# Fitting a helical minibinder to the cassette protein VCH-CASS1

A tryptophan on a β-strand marked the binding site, with a glutamate, a tyrosine, several arginines and the N-terminal methionine around it. The target was an integron cassette protein VCH-CASS1 chain domain-containing protein from Pseudomonadota, possibly a single domain of it, and its partner was an 86-residue minibinder.

Target sequence: MARNLSTDADIDAYIAKVIQEAHHHAQWVAQIIQPLSDEVRNKLNLSPDTVEVYERNGNLARTCWVTLSGNRYVFTYDYGGRKIDLKERTLRGRLIHSFDNNTPTATIAAVVAQL

Starting binder: DNLFKNMDELFDFSKFNKKEKAKAKSLIRRIVRRLSRLDIKTLLEAQSAVDDYVDSEVKATFSEYLRDDVYAVINDAIYEWFRRNQ

The two are predicted to dock like this:
Amino acid sequence: MARNLSTDADIDAYIAKVIQEAHHHAQWVAQIIQPLSDEVRNKLNLSPDTVEVYERNGNLARTCWVTLSGNRYVFTYDYGGRKIDLKERTLRGRLIHSFDNNTPTATIAAVVAQL
Amino acid sequence: DNLFKNMDELFDFSKFNKKEKAKAKSLIRRIVRRLSRLDIKTLLEAQSAVDDYVDSEVKATFSEYLRDDVYAVINDAIYEWFRRNQ
């Protein structure tokens, strides 16, 4: 089942693991994870906002669910496309943006600001 | 209301073959039925109420390599049920 990350320390540990895994299995997005997460976390107010992740036997799944001001978003790695997709509500939701190592920091900021 | 009739439109079964999708849909129906019998006030309550059941059924029913995708679809399904039953 998905697990809530309820503290900044839990989110720090999750992001560190995701970056480590990405260097081995998703190198096309490994460089964007930190700046993307930084932008999202600048908007995040834990206690009403949530971060849900799935972990299996100490390994991380490719999907993260974030609630920002009551709106649910999904970040998921697309192995075929070599990109992180941001979708509205669910995995079947509207594609808001796709991120990879070539995504400019200004684009990350502009996309996240609209959330 | 017609969550059961619209599952292909609502949930991402793109990684599932025909048999796996049928099993996942069956499990989602059972989860929703369990939730509908409870007085659920929050999404966290919904998730907690079925957590052990979902974990047991997924481990018993799906291969290790598909489980991440199954759990993701189930997480979306619990959310969609909760949103519709506010």

Every verdict on binding came from a calculation on a predicted structure, and nothing was measured.

In the starting model, binder helix 4 lay across target Trp65 and its neighbors. Helix 3 met target Met1 and Glu52, while helix 1 and the following loop reached target Leu91 and Arg92. Each variant was made from the running best and compared with it.

## The loop after helix 1 and the face of helix 4

Phe11Gln replaced a binder loop residue that only grazed target Arg92. The variant ranked far worse, and the starting design stayed in place. Gln11 had no lasting contact with the target. So faint a lost contact hardly explained the result; the phenylalanine may instead have supported the binder's own structure.

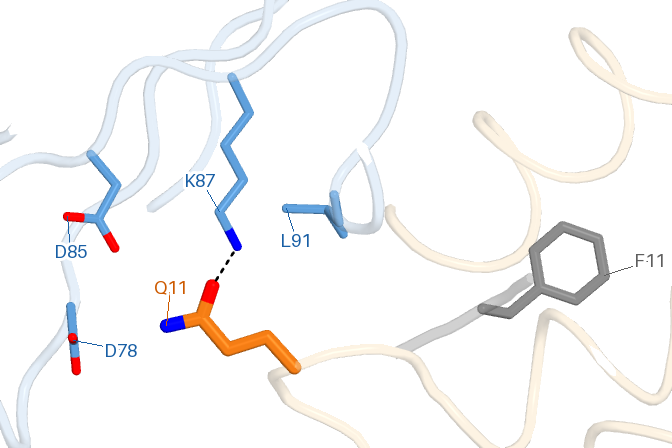
Phe11Gln with the old binder laid onto the new pose, showing the old side chain in gray, the new one in orange, and target Asp78, Asp85, Lys87 and Leu91 in blue. Only one of the repeated predictions is pictured each time, with dashes for its possible hydrogen bonds; only those that persist from model to model count as bonds in the text.

Asp76Leu changed a helix 4 residue that hydrogen-bonded to target Trp65 and the Leu91 backbone, formed a salt bridge with Arg72 and rested against Thr90. Computed binding went down sharply, and the mutation was dropped. The binder could no longer be placed reliably on the target. Leucine is close to aspartate in size but has no charge and no side-chain hydrogen-bond acceptor, so it probably left these polar partners unsatisfied.

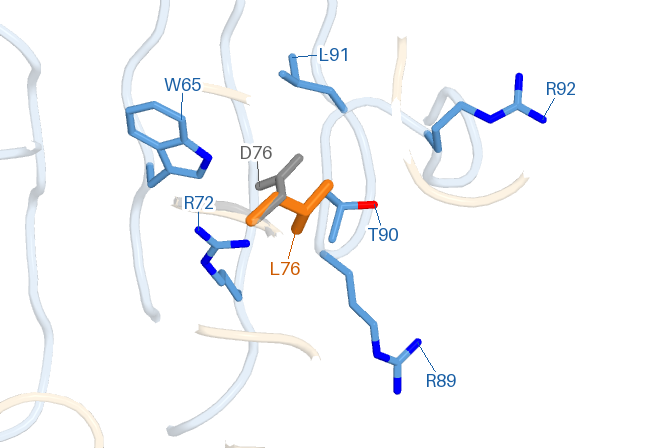
Asp76Leu laid onto the earlier design's pose, beside target Trp65, Arg72, Thr90 and Leu91.

Tyr71His, also on helix 4, altered a ring that lay against target Met1 and Tyr54. This variant ranked better and became the running best. His71 kept both contacts and added a hydrogen bond to the Met1 backbone, while binder Gln47 also settled against Met1. The smaller ring seemed to offer a well-placed polar atom without giving up aromatic packing.

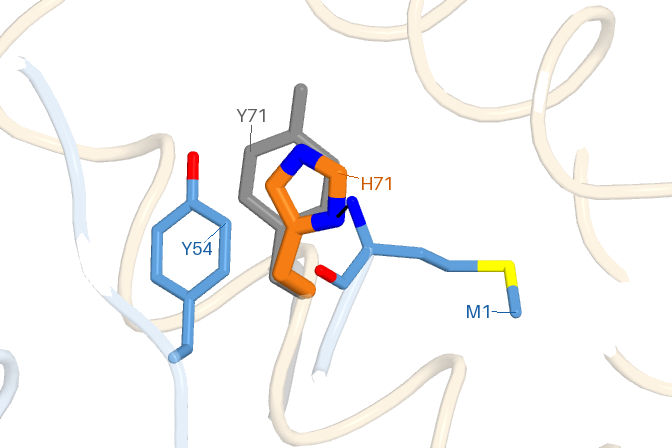
Tyr71His with target Met1 and Tyr54.

One helical turn earlier, Arg67Gln replaced a binder residue that just brushed target Arg56. Predicted affinity was higher, and the mutation was carried forward with His71. Gln67 now leaned on Arg56, plausibly because a neutral amide could approach an arginine without the repulsion between two positive charges.

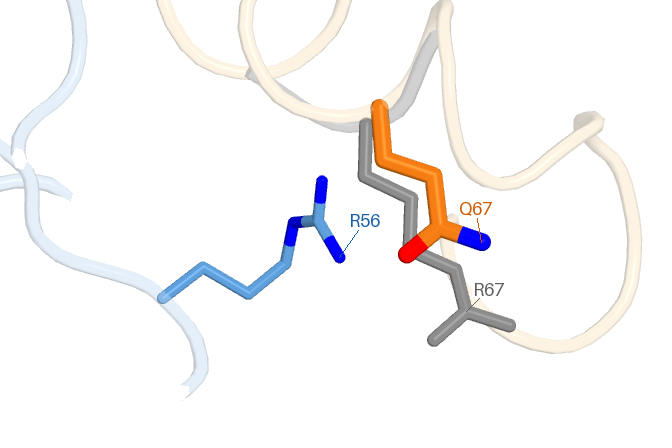
Arg67Gln with target Arg56.

## Helix 3, helix 1 and target Arg92

Ser48Lys put a long, positive side chain at a helix 3 position with no persistent target contact. The ranking hardly moved, so serine stayed. The lysine found no steady partner either, which likely explained the indifference.

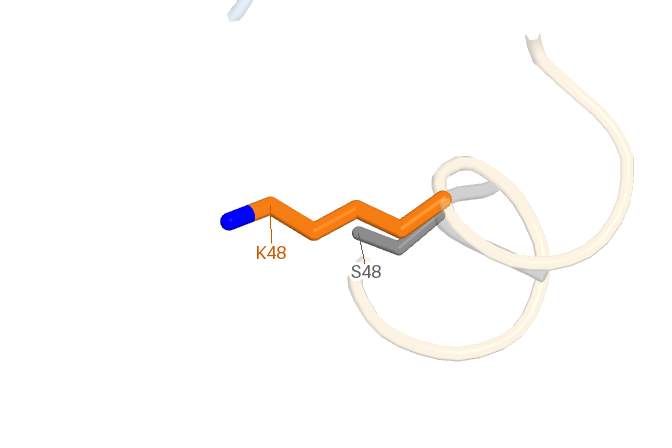
Ser48Lys, with no target residue near enough to be drawn.

In helix 1, Leu10Ser shortened a side chain that lightly touched target Thr90 and Arg92. Computed binding was about the same, and the mutation was not kept. Ser10 touched the same residues just as lightly, and binder Glu80 gained contact with Thr90. Binder Glu9 lost its hydrogen bond to Arg92, Asp12 its packing there, and Glu64 its hydrogen bond to target Asn57. Those interactions were apparently minor or compensated.

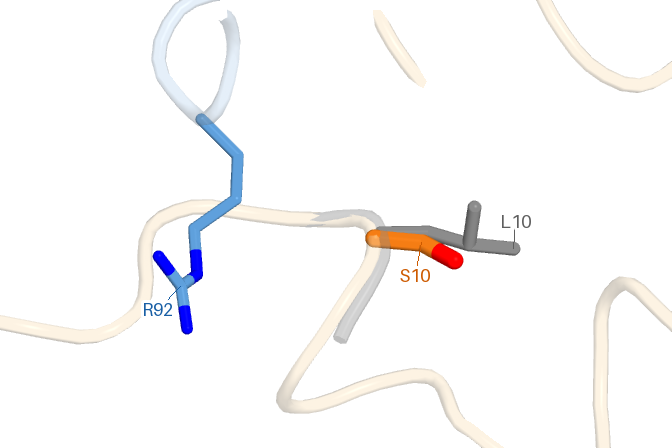
Leu10Ser with target Arg92.

Its helix 1 neighbor, which made a backbone hydrogen bond to target Arg92, was changed by Glu9Ser. The calculation had no real preference, leaving the running best as it was. Ser9 only skimmed Arg92, suggesting that the bond had contributed little.

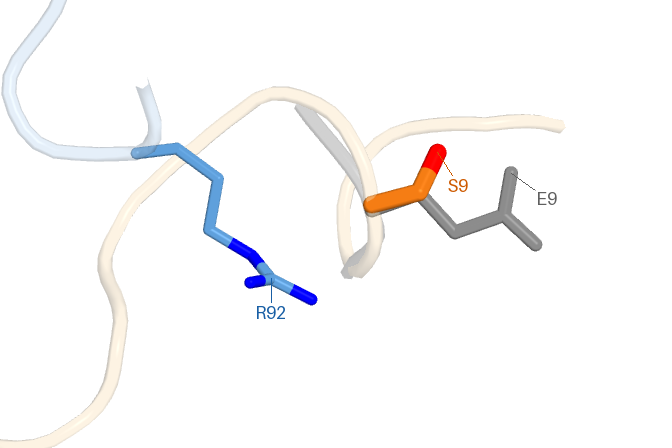
Glu9Ser with target Arg92.

Glu9Asn placed an amide at the same position, again starting from the backbone bond to target Arg92. Predicted affinity was essentially unchanged, and glutamate remained. Like serine, asparagine made only a glancing contact, so neither the bond nor the negative charge appeared necessary.

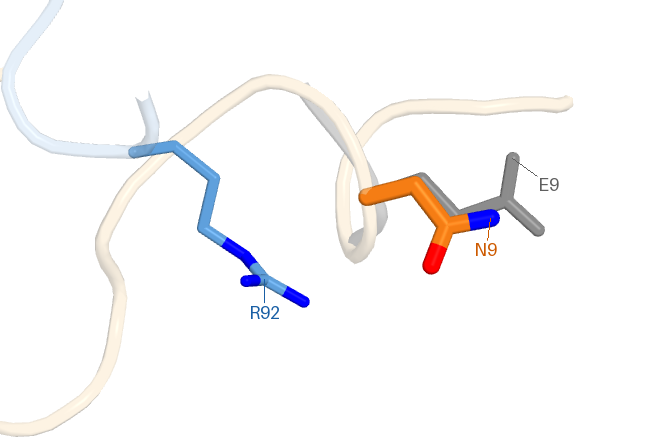
Glu9Asn with target Arg92.

## The target's strands and flanking loops

Gln47Tyr and Glu64Gln came together. On helix 3, Gln47 had touched target Met1 and hydrogen-bonded to Glu52. On helix 4, Glu64 had engaged target Arg56 through packing, a salt bridge and a backbone hydrogen bond, and had also bonded to Asn57. The pair was disfavored by the calculation and discarded. Tyr47 retained both partners, but Gln64 scarcely reached Arg56, and binder Gln67 lost its packing there. The missing charge at position 64 was a plausible cause, although neither mutation was tested alone.

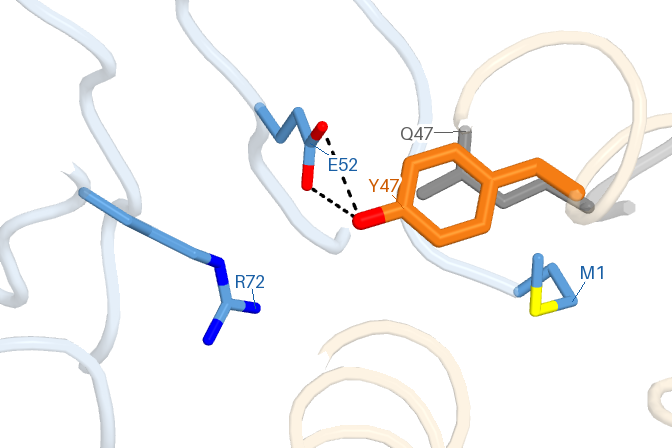
Gln47Tyr with target Met1, Glu52 and Arg72.

Ala72Ile enlarged a helix 4 residue that sat against target Trp65. The variant ranked worse, so alanine was retained. Ile72 touched target Tyr54, Thr63 and Leu91 as well as Trp65, and binder Asp68 gained a hydrogen bond to Tyr54. However, binder Asp12, Glu64 and Gln67 lost interactions with target Leu91, Asn57 and Arg56, respectively. The branched side chain may have shifted the binder, adding local contacts at the expense of the wider fit.

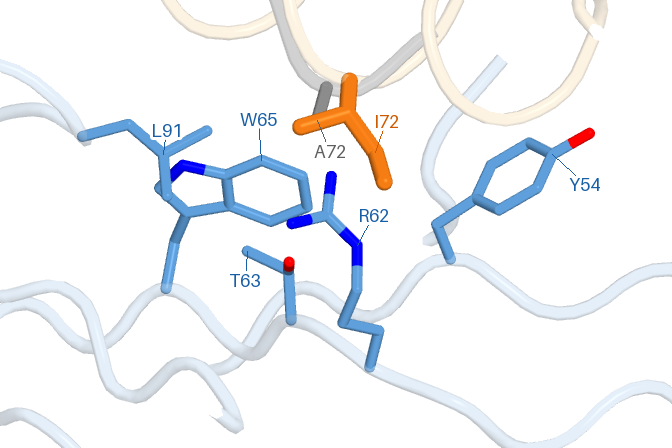
Ala72Ile among target Tyr54, Arg62, Thr63, Trp65 and Leu91.

Asp12Glu lengthened a binder loop residue that lay against target Leu91 and Arg92. Computed binding held roughly level, and the mutation was left behind. Glu12 kept only the Leu91 contact, and binder Glu9 lost its backbone bond to Arg92. Once more, these contacts with Arg92 looked dispensable.

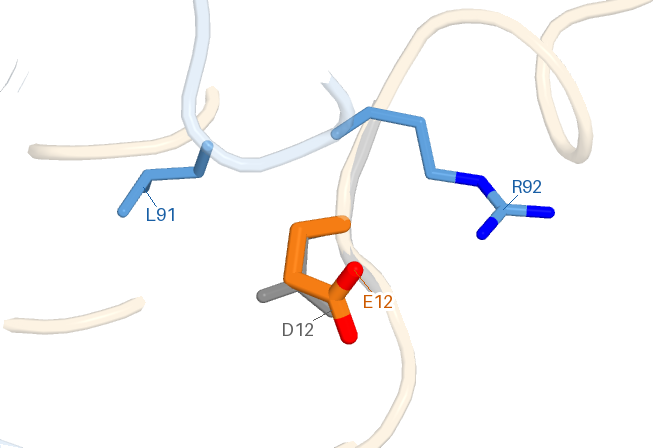
Asp12Glu with target Leu91 and Arg92.

Asn75Gln added a methylene to a helix 4 residue that hydrogen-bonded to target Glu52 and rested on Trp65. Predicted affinity was much lower, and the running best stood. Gln75 still met Trp65 but no longer bonded to Glu52. Binder Gln47, Asp51 and Val54 all lost their packing against target Met1, while binder Lys15 gained packing with target Arg62 and binder Asp55 a hydrogen bond to target Tyr54. The longer amide probably could not reproduce asparagine's geometry, and the disturbance seemed to spread to helix 3.

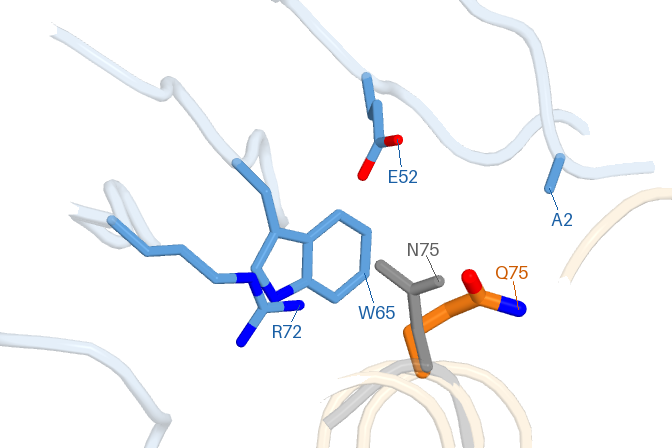
Asn75Gln with target Ala2, Glu52, Trp65 and Arg72.

On helix 3, Leu43Arg introduced a charge where leucine had made slight contact with target Glu52. Computed binding went down, and the variant was set aside. Arg43 formed a salt bridge with Glu52 but also came near target Arg72, and binder Glu64 lost its bond to target Asn57. Repulsion from Arg72 may have outweighed the new attraction, since an added charge feels all of its neighbors.

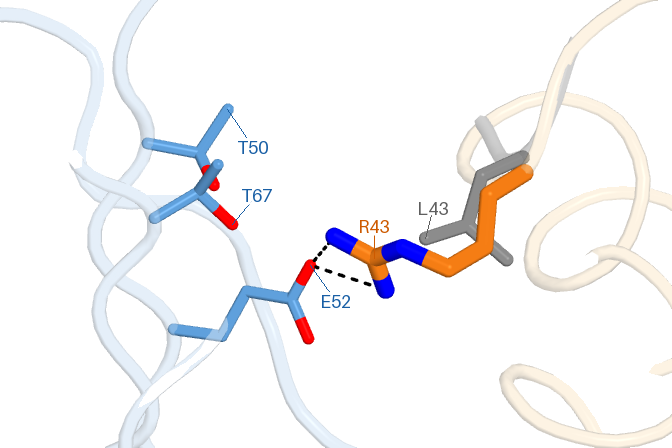
Leu43Arg with target Thr50, Glu52 and Thr67.

Asn75Tyr and Asp76Ser changed adjacent helix 4 residues, the first in contact with target Glu52 and Trp65, the second with Trp65, Arg72, Thr90 and Leu91. The calculation strongly disfavored this variant, and neither mutation was kept. No dependable bound arrangement emerged from which to read new contacts. The two effects could not be separated, but the result agreed with the earlier sensitivity of both positions.

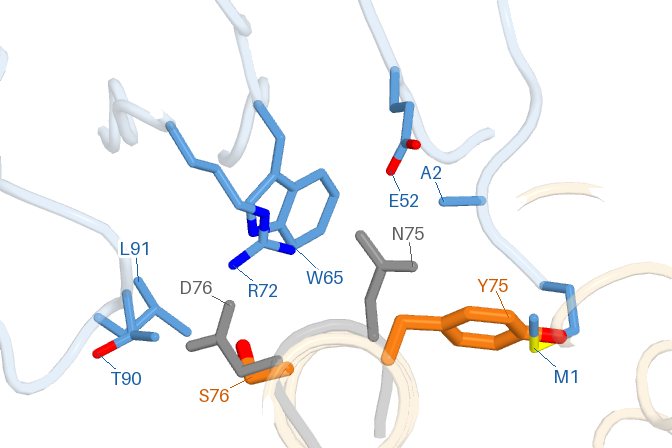
Asn75Tyr and Asp76Ser laid onto the earlier design's pose, near target Glu52, Trp65, Arg72, Thr90 and Leu91.

## Binder acids around the rim

Asp52Ser and Glu64Asp were combined. Binder Asp52, on helix 3, had no stable target contact, whereas binder Glu64 engaged target Arg56 and Asn57. Computed binding went up, and both mutations entered the running best. Ser52 likewise had no regular partner. Asp64 preserved the salt bridge and backbone hydrogen bond to Arg56, without the packing or the Asn57 bond. A shorter acid may have held the arginine at less cost in flexibility, or removing a charge from helix 3 may have helped indirectly. The contacts did not settle which mutation mattered.

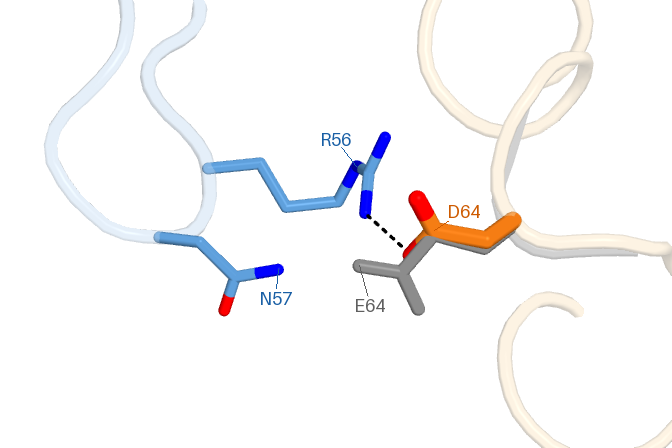
Glu64Asp with target Arg56 and Asn57.

Asp8Glu extended a helix 1 residue whose backbone hydrogen-bonded to target Arg92. The variant ranked about the same and was not adopted. Glu8 kept that bond, and binder Asn75 gained a backbone hydrogen bond to target Arg72. A contact made through the main chain presumably depended little on side-chain length.

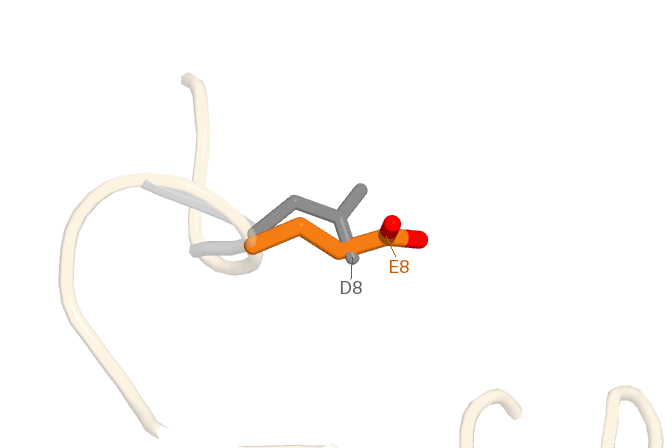
Asp8Glu, with no target residue close enough to appear.

## The interface as a whole

The overall best design carried Asp52Ser, Glu64Asp, Arg67Gln and Tyr71His. It ranked far better than the start, and its interface was predicted with confidence.

Final binder: DNLFKNMDELFDFSKFNKKEKAKAKSLIRRIVRRLSRLDIKTLLEAQSAVDSYVDSEVKATFSDYLQDDVHAVINDAIYEWFRRNQ

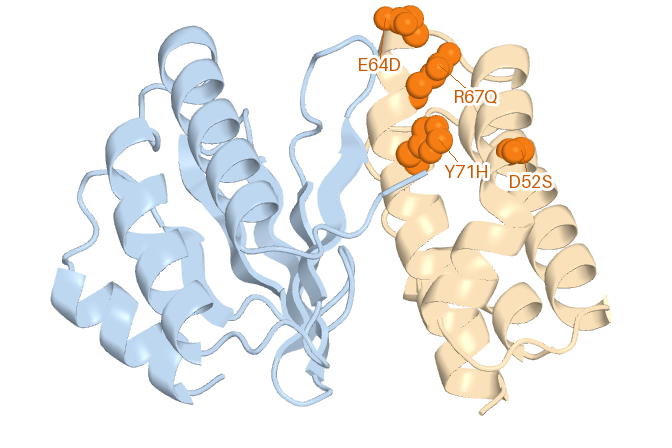
The final complex, with the target in pale blue, the binder in pale orange and side chains that differ from the start as orange spheres.

The predictions favored an interface carried by binder helix 4, with short side chains around target Trp65: Ala72 against the ring, Asn75 bonding to target Glu52, and Asp76 linking target Trp65, Arg72 and the Leu91 backbone. Histidine was preferred to tyrosine at binder position 71, beside target Met1 and Tyr54, while binder Gln47, Val50, Val54 and Ile78 surrounded Met1. Facing target Arg56, the favored design had a neutral Gln67 and acids at positions 64 and 68, although aspartate at 64 was tested only together with Ser52.

Binder positions 8, 9, 10, 12 and 48 tolerated the mutations tried but offered no gain. The calculations argued against adding bulk at 72, lengthening the amide at 75, removing the carboxylate at 76, placing an arginine at 43 near target Arg72, and trading Phe11 for glutamine, however little that ring touched the target.